The target is a response regulatory domain-containing protein from Methylobacterium.

Target sequence: MTDARPPLAGLHVLLVEDDYVVAMELERWLRAAGARVIGPAARVEQALGLIGPRVPDAAVLDINLDVGLGGTVYPLADRLDALGVPYLFVTGDVRVARLPGYGAKPRIEKPVQEAELVAGLRRLLAAATVP

Starting binder sequence: MSEIERLRQFLRDFVEGLEGAYDDPRFREIYGAPDTPEEEEADAEEKIRKARRYIERRIARARARQ

Co-folded model of the target and the binder:
Amino acid sequence: MTDARPPLAGLHVLLVEDDYVVAMELERWLRAAGARVIGPAARVEQALGLIGPRVPDAAVLDINLDVGLGGTVYPLADRLDALGVPYLFVTGDVRVARLPGYGAKPRIEKPVQEAELVAGLRRLLAAATVP
Amino acid sequence: MSEIERLRQFLRDFVEGLEGAYDDPRFREIYGAPDTPEEEEADAEEKIRKARRYIERRIARARARQ
């Protein structure tokens, strides 16, 4: 039995992903689940600019953004933490160095499956609303 | 249509639509606007290579589940 309501209906989800084909697929899945997508943003600076006018309900962050720079995603994650916005990381199959201070944040390994994304966000949002 | 056929179609649609994407102001704002036709061609080739790898990985995982 499937619920007729979209599982992410009415939620504003920030999507930060620099790979165009991945962003296209993730955006499509989020929209099909009923979410409104803020972005996609391909760089942290773009994402930070998008947050100012509208605070997202949740965010999906590619952990590998500017991997060669060693920490570009951190200012965005810190801003989301400061705003109380729950977020999850999407990461590649290649193990990257663990992010100090972010080890408790949920992660989904690429290539992401649609069901994983939707379930991960639902779990994330459910945890955020239970003190 | 099978999951593998859907993934192959997605890749074809991606490649066919990419040239038009460079004319889209939203795309240009997010991913950058190449300054010359030569830069656009190089950028498109790189995006196609990344998309092919991504879709091949998706196909490989789909086959492993069968």

All structures and binding effects here are computed, and would need experiments to confirm them.

## Step 1: positions 18 and 61

The binder edits are L to E at position 18 and R to I at position 61. L18, in helix 1, rests against target Y20, and R61, in helix 3, against target P111. Which is predicted to bind more strongly, this variant or the starting design?

Result: The starting design, by a wide margin, so it remains the current lead. The variant cannot be placed reliably on the target. A charge beside the aromatic ring may be costly, but the two effects cannot be separated.

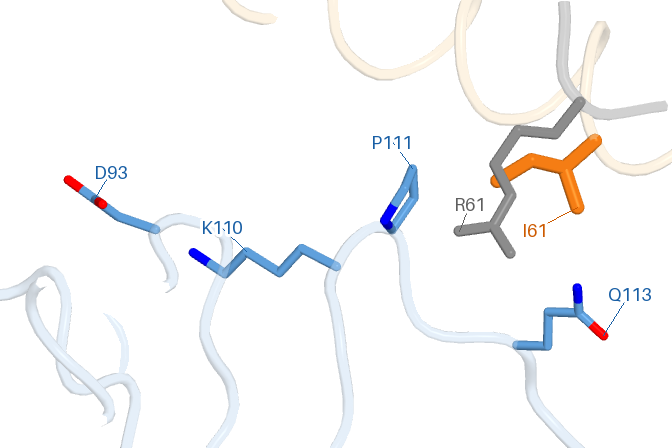
R to I at position 61 near target K110 and P111, with the old side chain gray, the new one orange and target residues blue. Dashes in these pictures mark polar contacts in a single prediction; some don't hold up in repeat predictions, and the text doesn't count them.

## Step 2: positions 17 and 50

G to N at position 17 comes with K to R at position 50. G17, in helix 1, has no lasting target contact, and K50, in helix 3, only grazes target D19. True or false: the variant is predicted to bind less tightly than the current lead.

Result: False; it is predicted to bind more tightly, and both edits are kept. The contacts are essentially unchanged and do not explain the gain.

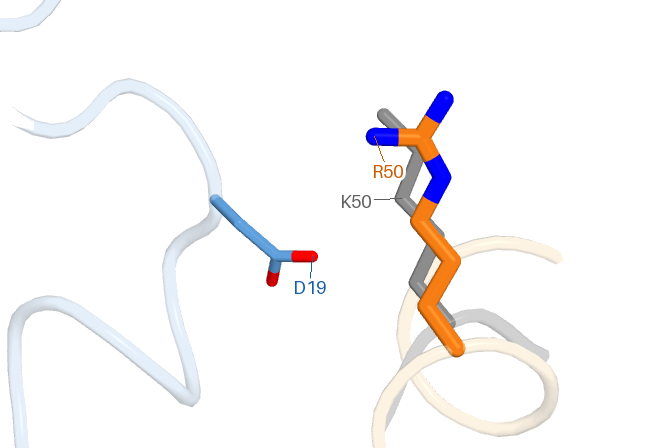
K to R at position 50, with target D19.

## Step 3: position 14

The edit is F to Y at position 14, where the helix 1 ring lies against target Y20, V21 and M24. How does the variant's predicted affinity compare with the current lead's?

Result: It outperforms the lead and replaces it. Y14 hydrogen bonds to target D19 and packs against D19 and V21. The binder shifts, bringing its L7 and F10 onto target P111 and moving its L18 from target Y20 to V21. The added hydroxyl probably favors this arrangement by giving the acid a partner while the ring still covers V21.

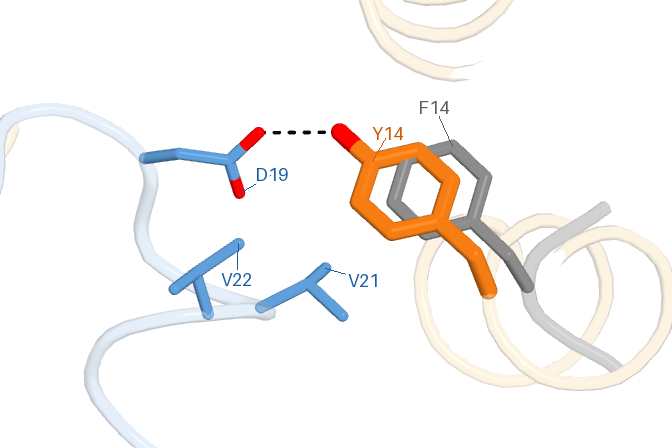
F to Y at position 14, with target D19, V21 and V22 and the old binder overlaid on the new pose.

## Step 4: positions 26 and 27

Helix 2 receives R to D at position 26 and F to Y at position 27. Both original residues touch target Y20, and R26 forms a salt bridge with target E27. Is predicted binding enhanced?

Result: No, it is diminished, and the lead stands. Y27 still packs against target Y20, but D26 hardly reaches it and cannot pair with E27. The charge reversal is the likelier cause, though it is not tested alone.

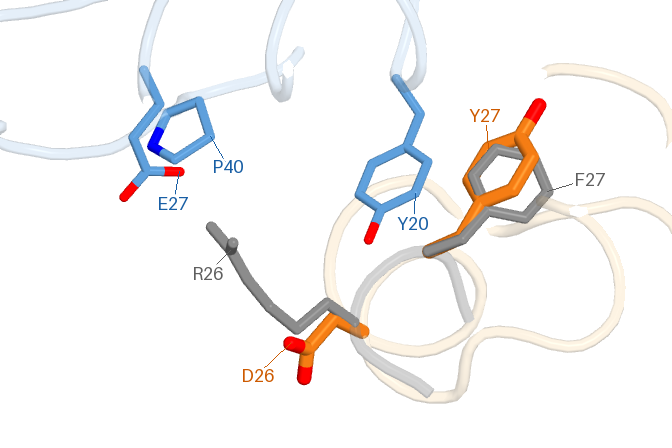
R to D at position 26 and F to Y at position 27, with target Y20, E27 and P40.

## Step 5: positions 21 and 61

The edits are A to P at position 21 and R to M at position 61. A21, in helix 1, touches target Y20, and R61 now forms a salt bridge with target E109. Would these be expected to raise or lower binding?

Result: Lower it sharply, so neither is kept. No dependable bound structure emerges. Proline may distort the helix beside target Y20, and methionine cannot form the salt bridge; either could be responsible.

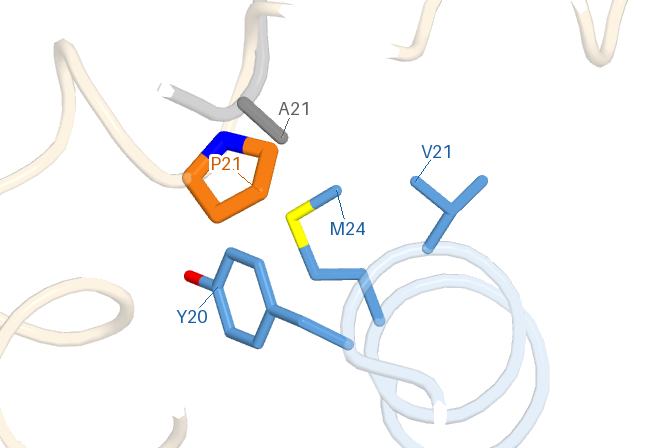
A to P at position 21, with target Y20, V21 and M24 and the variant overlaid on the earlier pose.

## Step 6: positions 10, 51 and 54

This step combines F to R at position 10, A to Y at position 51 and Y to W at position 54. F10, in helix 1, touches target P111. In helix 3, A51 makes no lasting contact, while Y54 lies against target G92, K110 and P111. Does the variant lose predicted affinity?

Result: No, it gains affinity in the prediction and becomes the current lead. R10 pairs with target E25 and hydrogen bonds to the V112 backbone. Y51 reaches target V22, W54 covers the same residues as before, and binder R50 now bridges to target D19. Better charge pairing and fuller packing plausibly contribute, but no single edit can take the credit.

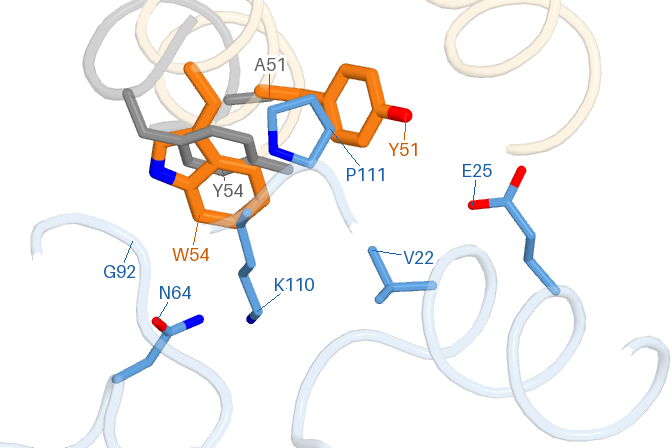
Y to W at position 54 and A to Y at position 51, with target V22, E25, G92, K110 and P111.

## Step 7: position 58

The edit is R to P at position 58, in helix 3. R58 hydrogen bonds to the backbone of target E109 and P111, packs against P111 and pairs with E116. Which is predicted to bind more strongly, variant or lead?

Result: Neither; they look equivalent, and the lead is retained. P58 only brushes target E109 and P111. The arginine's bonds apparently add little, and this late part of the helix seems to tolerate proline.

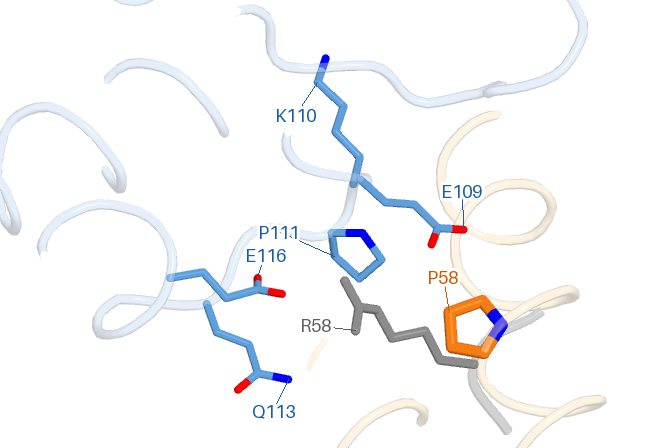
R to P at position 58, with target E109, P111 and E116.

## Step 8: positions 10 and 26

R to F at position 10 comes with R to E at position 26. R10 engages target E25 and V112; R26 contacts target Y20 and E27. True or false: the variant is predicted to bind less tightly than the lead.

Result: True, and it is set aside. F10 leans on target Q113 without either of the arginine's polar bonds. E26 still touches target Y20 but puts a negative charge near E27. Repulsion there would fit step 4, although position 10 may share the blame.

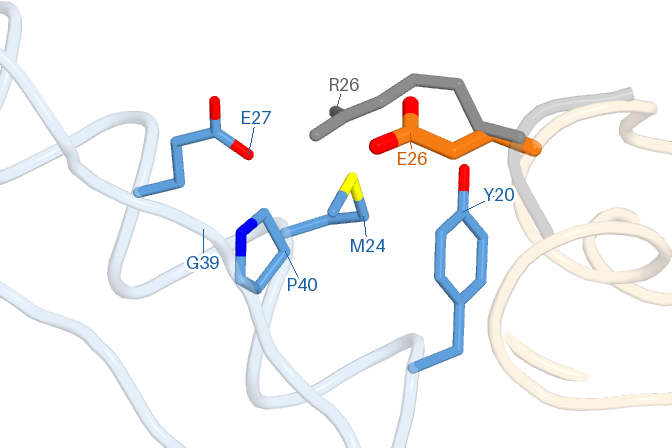
R to E at position 26, with target Y20, M24 and E27.

## Step 9: position 58

The edit is R to K at position 58, replacing the arginine that contacts target E109, P111 and E116. How does predicted affinity compare with the lead's?

Result: It matches closely, so the lead is unchanged. K58 packs against target E109 and P111 and keeps the hydrogen bond to the P111 backbone. The salt bridge to E116 disappears, again suggesting that it is dispensable.

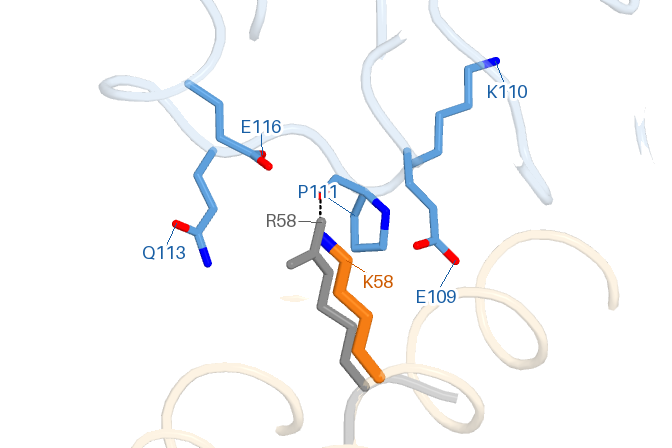
R to K at position 58, with target E109, P111 and E116.

## Step 10: positions 10 and 51

The edits are R to L at position 10 and Y to A at position 51. R10 bonds to target E25 and V112, and Y51 covers target V22. Is predicted binding enhanced?

Result: No, it is greatly diminished, and both edits are dropped. L10 touches target P111 and Q113 but cannot hydrogen bond through its side chain, and A51 loses contact. Although binder W54 picks up target V22, removing a polar link and a large ring together probably costs too much.

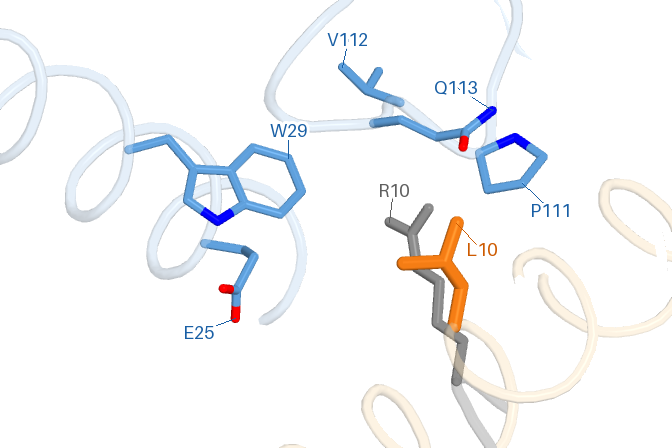
R to L at position 10, with target E25, P111, V112 and Q113.

## Step 11: position 58

The edit is R to Y at position 58, putting a ring in place of the arginine beside target E109, P111 and E116. Would this be expected to raise or lower binding?

Result: Neither; binding would likely be unchanged, and the lead stays. Y58 rests on target P111 and Q113 without the arginine's polar bonds. The position seems to need neither a charge nor a particular shape.

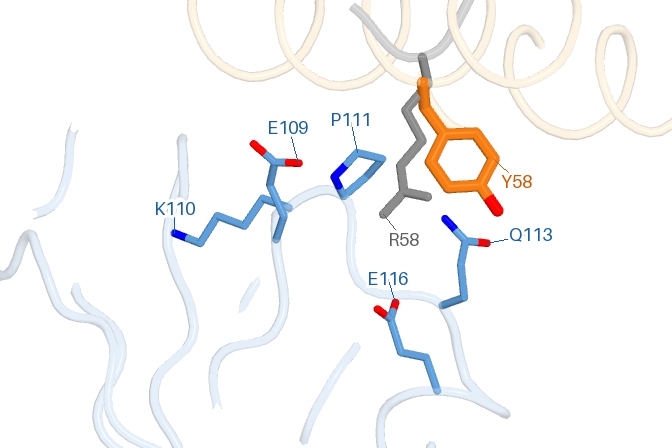
R to Y at position 58, with target P111, Q113 and E116.

## Step 12: position 55

The edit is I to Y at position 55, where helix 3 packs against target P111. Does the variant lose predicted affinity?

Result: Yes, a great deal, so I55 is kept. Despite being larger, Y55 scarcely contacts target P111. The site probably suits a compact hydrophobic side chain, and the ring may also disturb packing between the binder's helices.

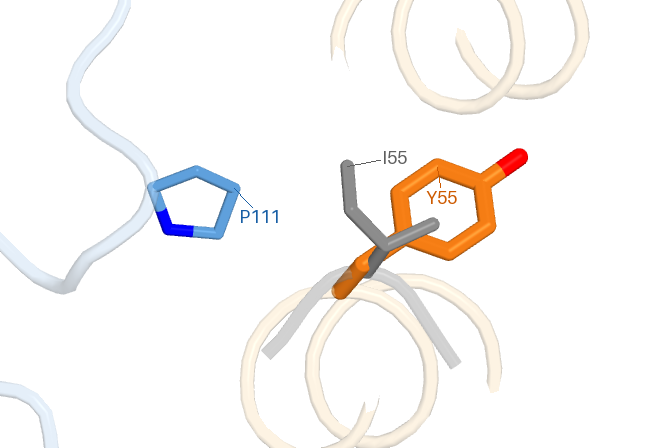
I to Y at position 55, with target P111.

## Step 13: positions 24, 31 and 47

This step combines D to K at position 24, Y to F at position 31 and K to I at position 47. D24, in a loop, hydrogen bonds to target Y20. Y31, in helix 2, hydrogen bonds to the target E17 backbone and packs against D18, D19, Y20 and A42. K47, in helix 3, touches target D19. Which is predicted to bind more strongly, variant or lead?

Result: The lead, by far, and it stays. F31 retains the packing but lacks the bonding hydroxyl, while K24 and I47 barely reach their former partners. The two lost hydrogen bonds are plausible causes, though neither is isolated.

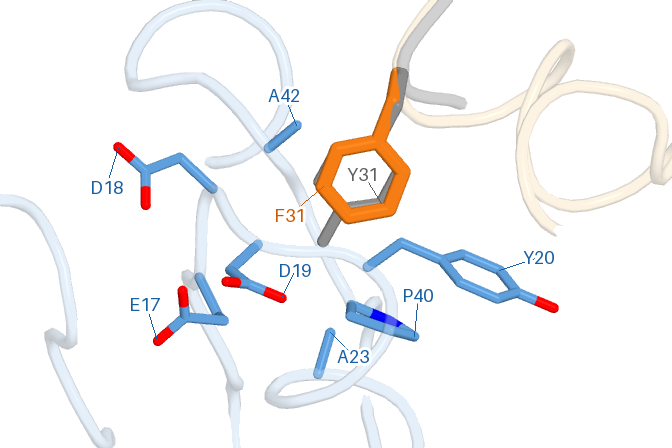
Y to F at position 31, with target E17, D18, D19, Y20 and A42.

## Step 14: positions 10 and 18

R to D at position 10 comes with L to I at position 18. R10 bonds to target E25 and V112, and L18 packs against target V21. True or false: the variant is predicted to bind less tightly than the lead.

Result: True, and it is not kept. I18 preserves the contact with target V21, whereas D10 holds no lasting contact. A short acid probably cannot reach the target backbone and is poorly matched to E25, making it the likelier cause.

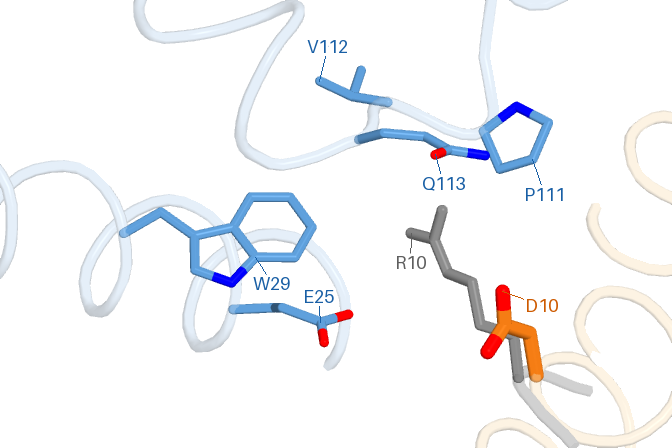
R to D at position 10, with target E25 and V112.

## Step 15: positions 14, 17 and 61

The edits are Y to R at position 14, N to D at position 17 and R to A at position 61. Y14 contacts target D19 and V21, N17 now touches V21, and R61 pairs with target E109. How does predicted affinity compare with the lead's?

Result: It falls far short, and the lead stands. R14 keeps target V21 and finds E25, but gives up D19. D17 only skims V21, A61 loses contact, and binder R50 loses its bridges to target D18 and D19. Weaker pairing with these acids and E109 may explain the drop.

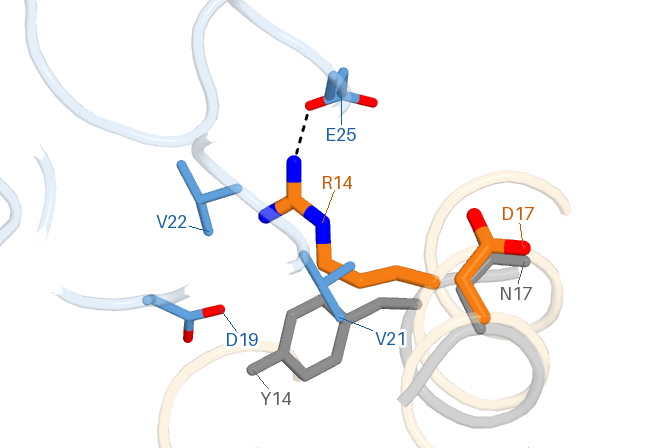
Y to R at position 14 and N to D at position 17, with target D19, V21 and E25.

## Step 16: positions 20, 42 and 58

This step combines G to R at position 20, A to R at position 42 and R to E at position 58. Binder G20 (helix 1) and A42 (helix 3) make no lasting target contact; R58 meets target E109, P111 and E116. Is predicted binding enhanced?

Result: No, it is essentially unaltered, and the lead remains. Neither new arginine engages the target. E58 packs against target P111 despite lying near the like-charged E109, consistent with a permissive position.

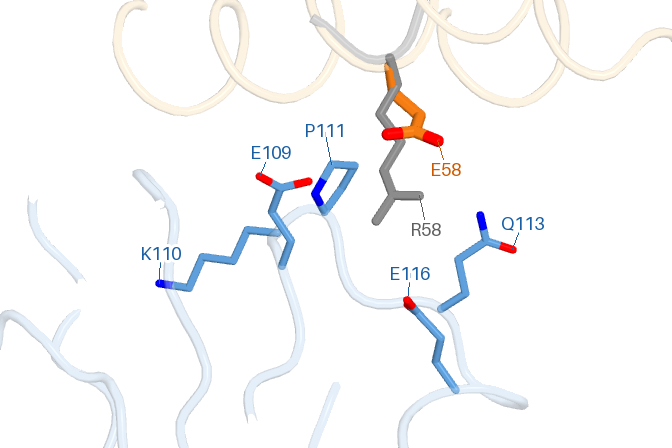
R to E at position 58, with target E109, P111 and E116.

## Step 17: position 47

The edit is K to H at position 47, where lysine rests against target D19. Would this be expected to raise or lower binding?

Result: Neither, most likely, so K47 stays. H47 makes the same contact. The lysine forms no salt bridge here, which may be why a mostly neutral polar ring serves equally well.

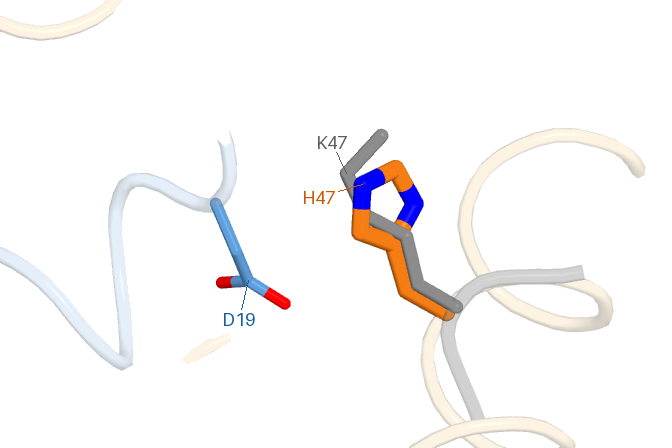
K to H at position 47, with target D19.

## Step 18: positions 30, 50 and 51

The edits are I to R at position 30, R to Y at position 50 and Y to I at position 51. The backbone of I30, in helix 2, hydrogen bonds to target Q46. R50 bridges target D18 and D19, and Y51 covers target V22. Does the variant lose predicted affinity?

Result: Yes, and the lead is retained. R30 keeps the bond to target Q46 and adds one to the P40 backbone, Y50 hydrogen bonds to target K110, and I51 loses contact. The new bonds apparently do not make up for the missing salt bridges and ring.

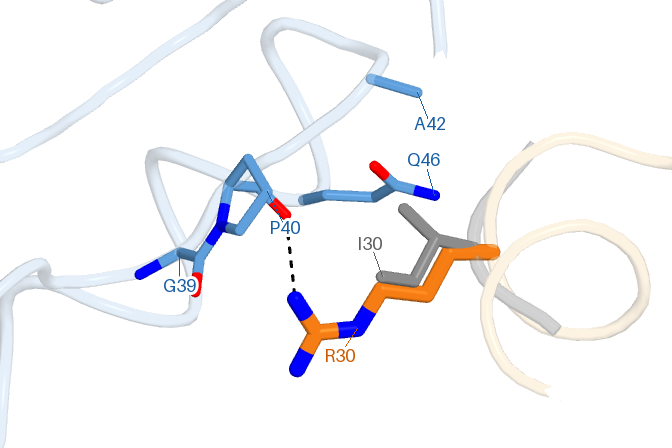
I to R at position 30, with target P40, A42 and Q46.

## Step 19: position 10

The edit is R to Q at position 10, replacing the arginine bonded to target E25 and the V112 backbone. Which is predicted to bind more strongly, variant or lead?

Result: They look equivalent, so R10 stays. Q10 gives up the salt bridge but keeps the hydrogen bond to target V112 and adds one to Q113. A long hydrogen bond donor may matter more here than charge, which fits the weaker predictions for variants carrying F, L or D.

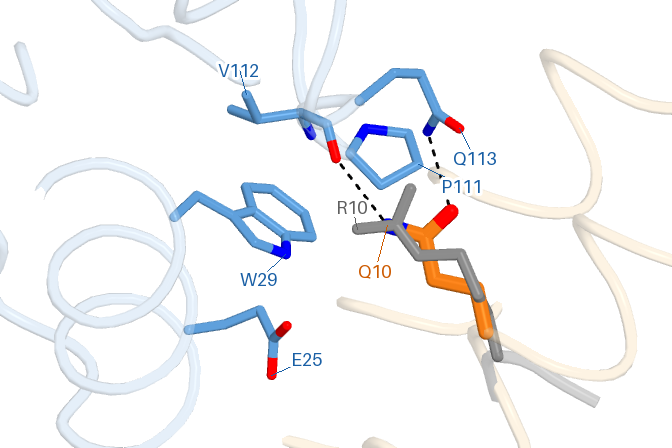
R to Q at position 10, with target E25, V112 and Q113.

## What this target wants

The best design comes from step 6, carries the edits of steps 2, 3 and 6, and is predicted to bind far more strongly than the starting binder.

Final binder sequence: MSEIERLRQRLRDYVENLEGAYDDPRFREIYGAPDTPEEEEADAEEKIRRYRRWIERRIARARARQ

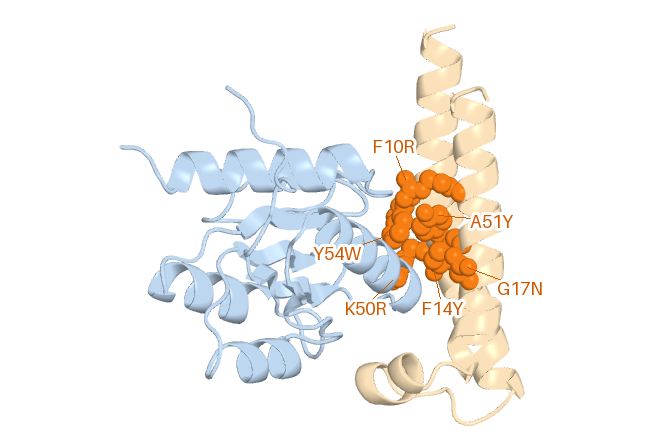
The final complex, with the target pale blue, the binder pale orange and side chains changed from the start as orange spheres.

The predictions favor a binder that covers target Y20, V21, V22 and P111 while offering polar partners to the surrounding acids and backbone. The clearest preferences, from single edits, are tyrosine over phenylalanine at binder position 14, beside target D19 and V21, and compact isoleucine over tyrosine at 55, against P111. Position 10 accepts a long donor, R or Q, that reaches the target V112 backbone.

Combined edits give less certain support for large rings at binder positions 51 and 54, the hydrogen bonds of D24 and Y31, and arginines at 26, 50 and 61, facing target E27, D18 and D19, and E109 respectively. Position 58 accepts very different side chains despite its apparent contacts, and 47 takes K or H.

The predictions argue against tyrosine at binder position 55 and, more tentatively, against acids at 10, 18 or 26, nonpolar residues at 10 or 61, smaller side chains at 51, and proline at 21.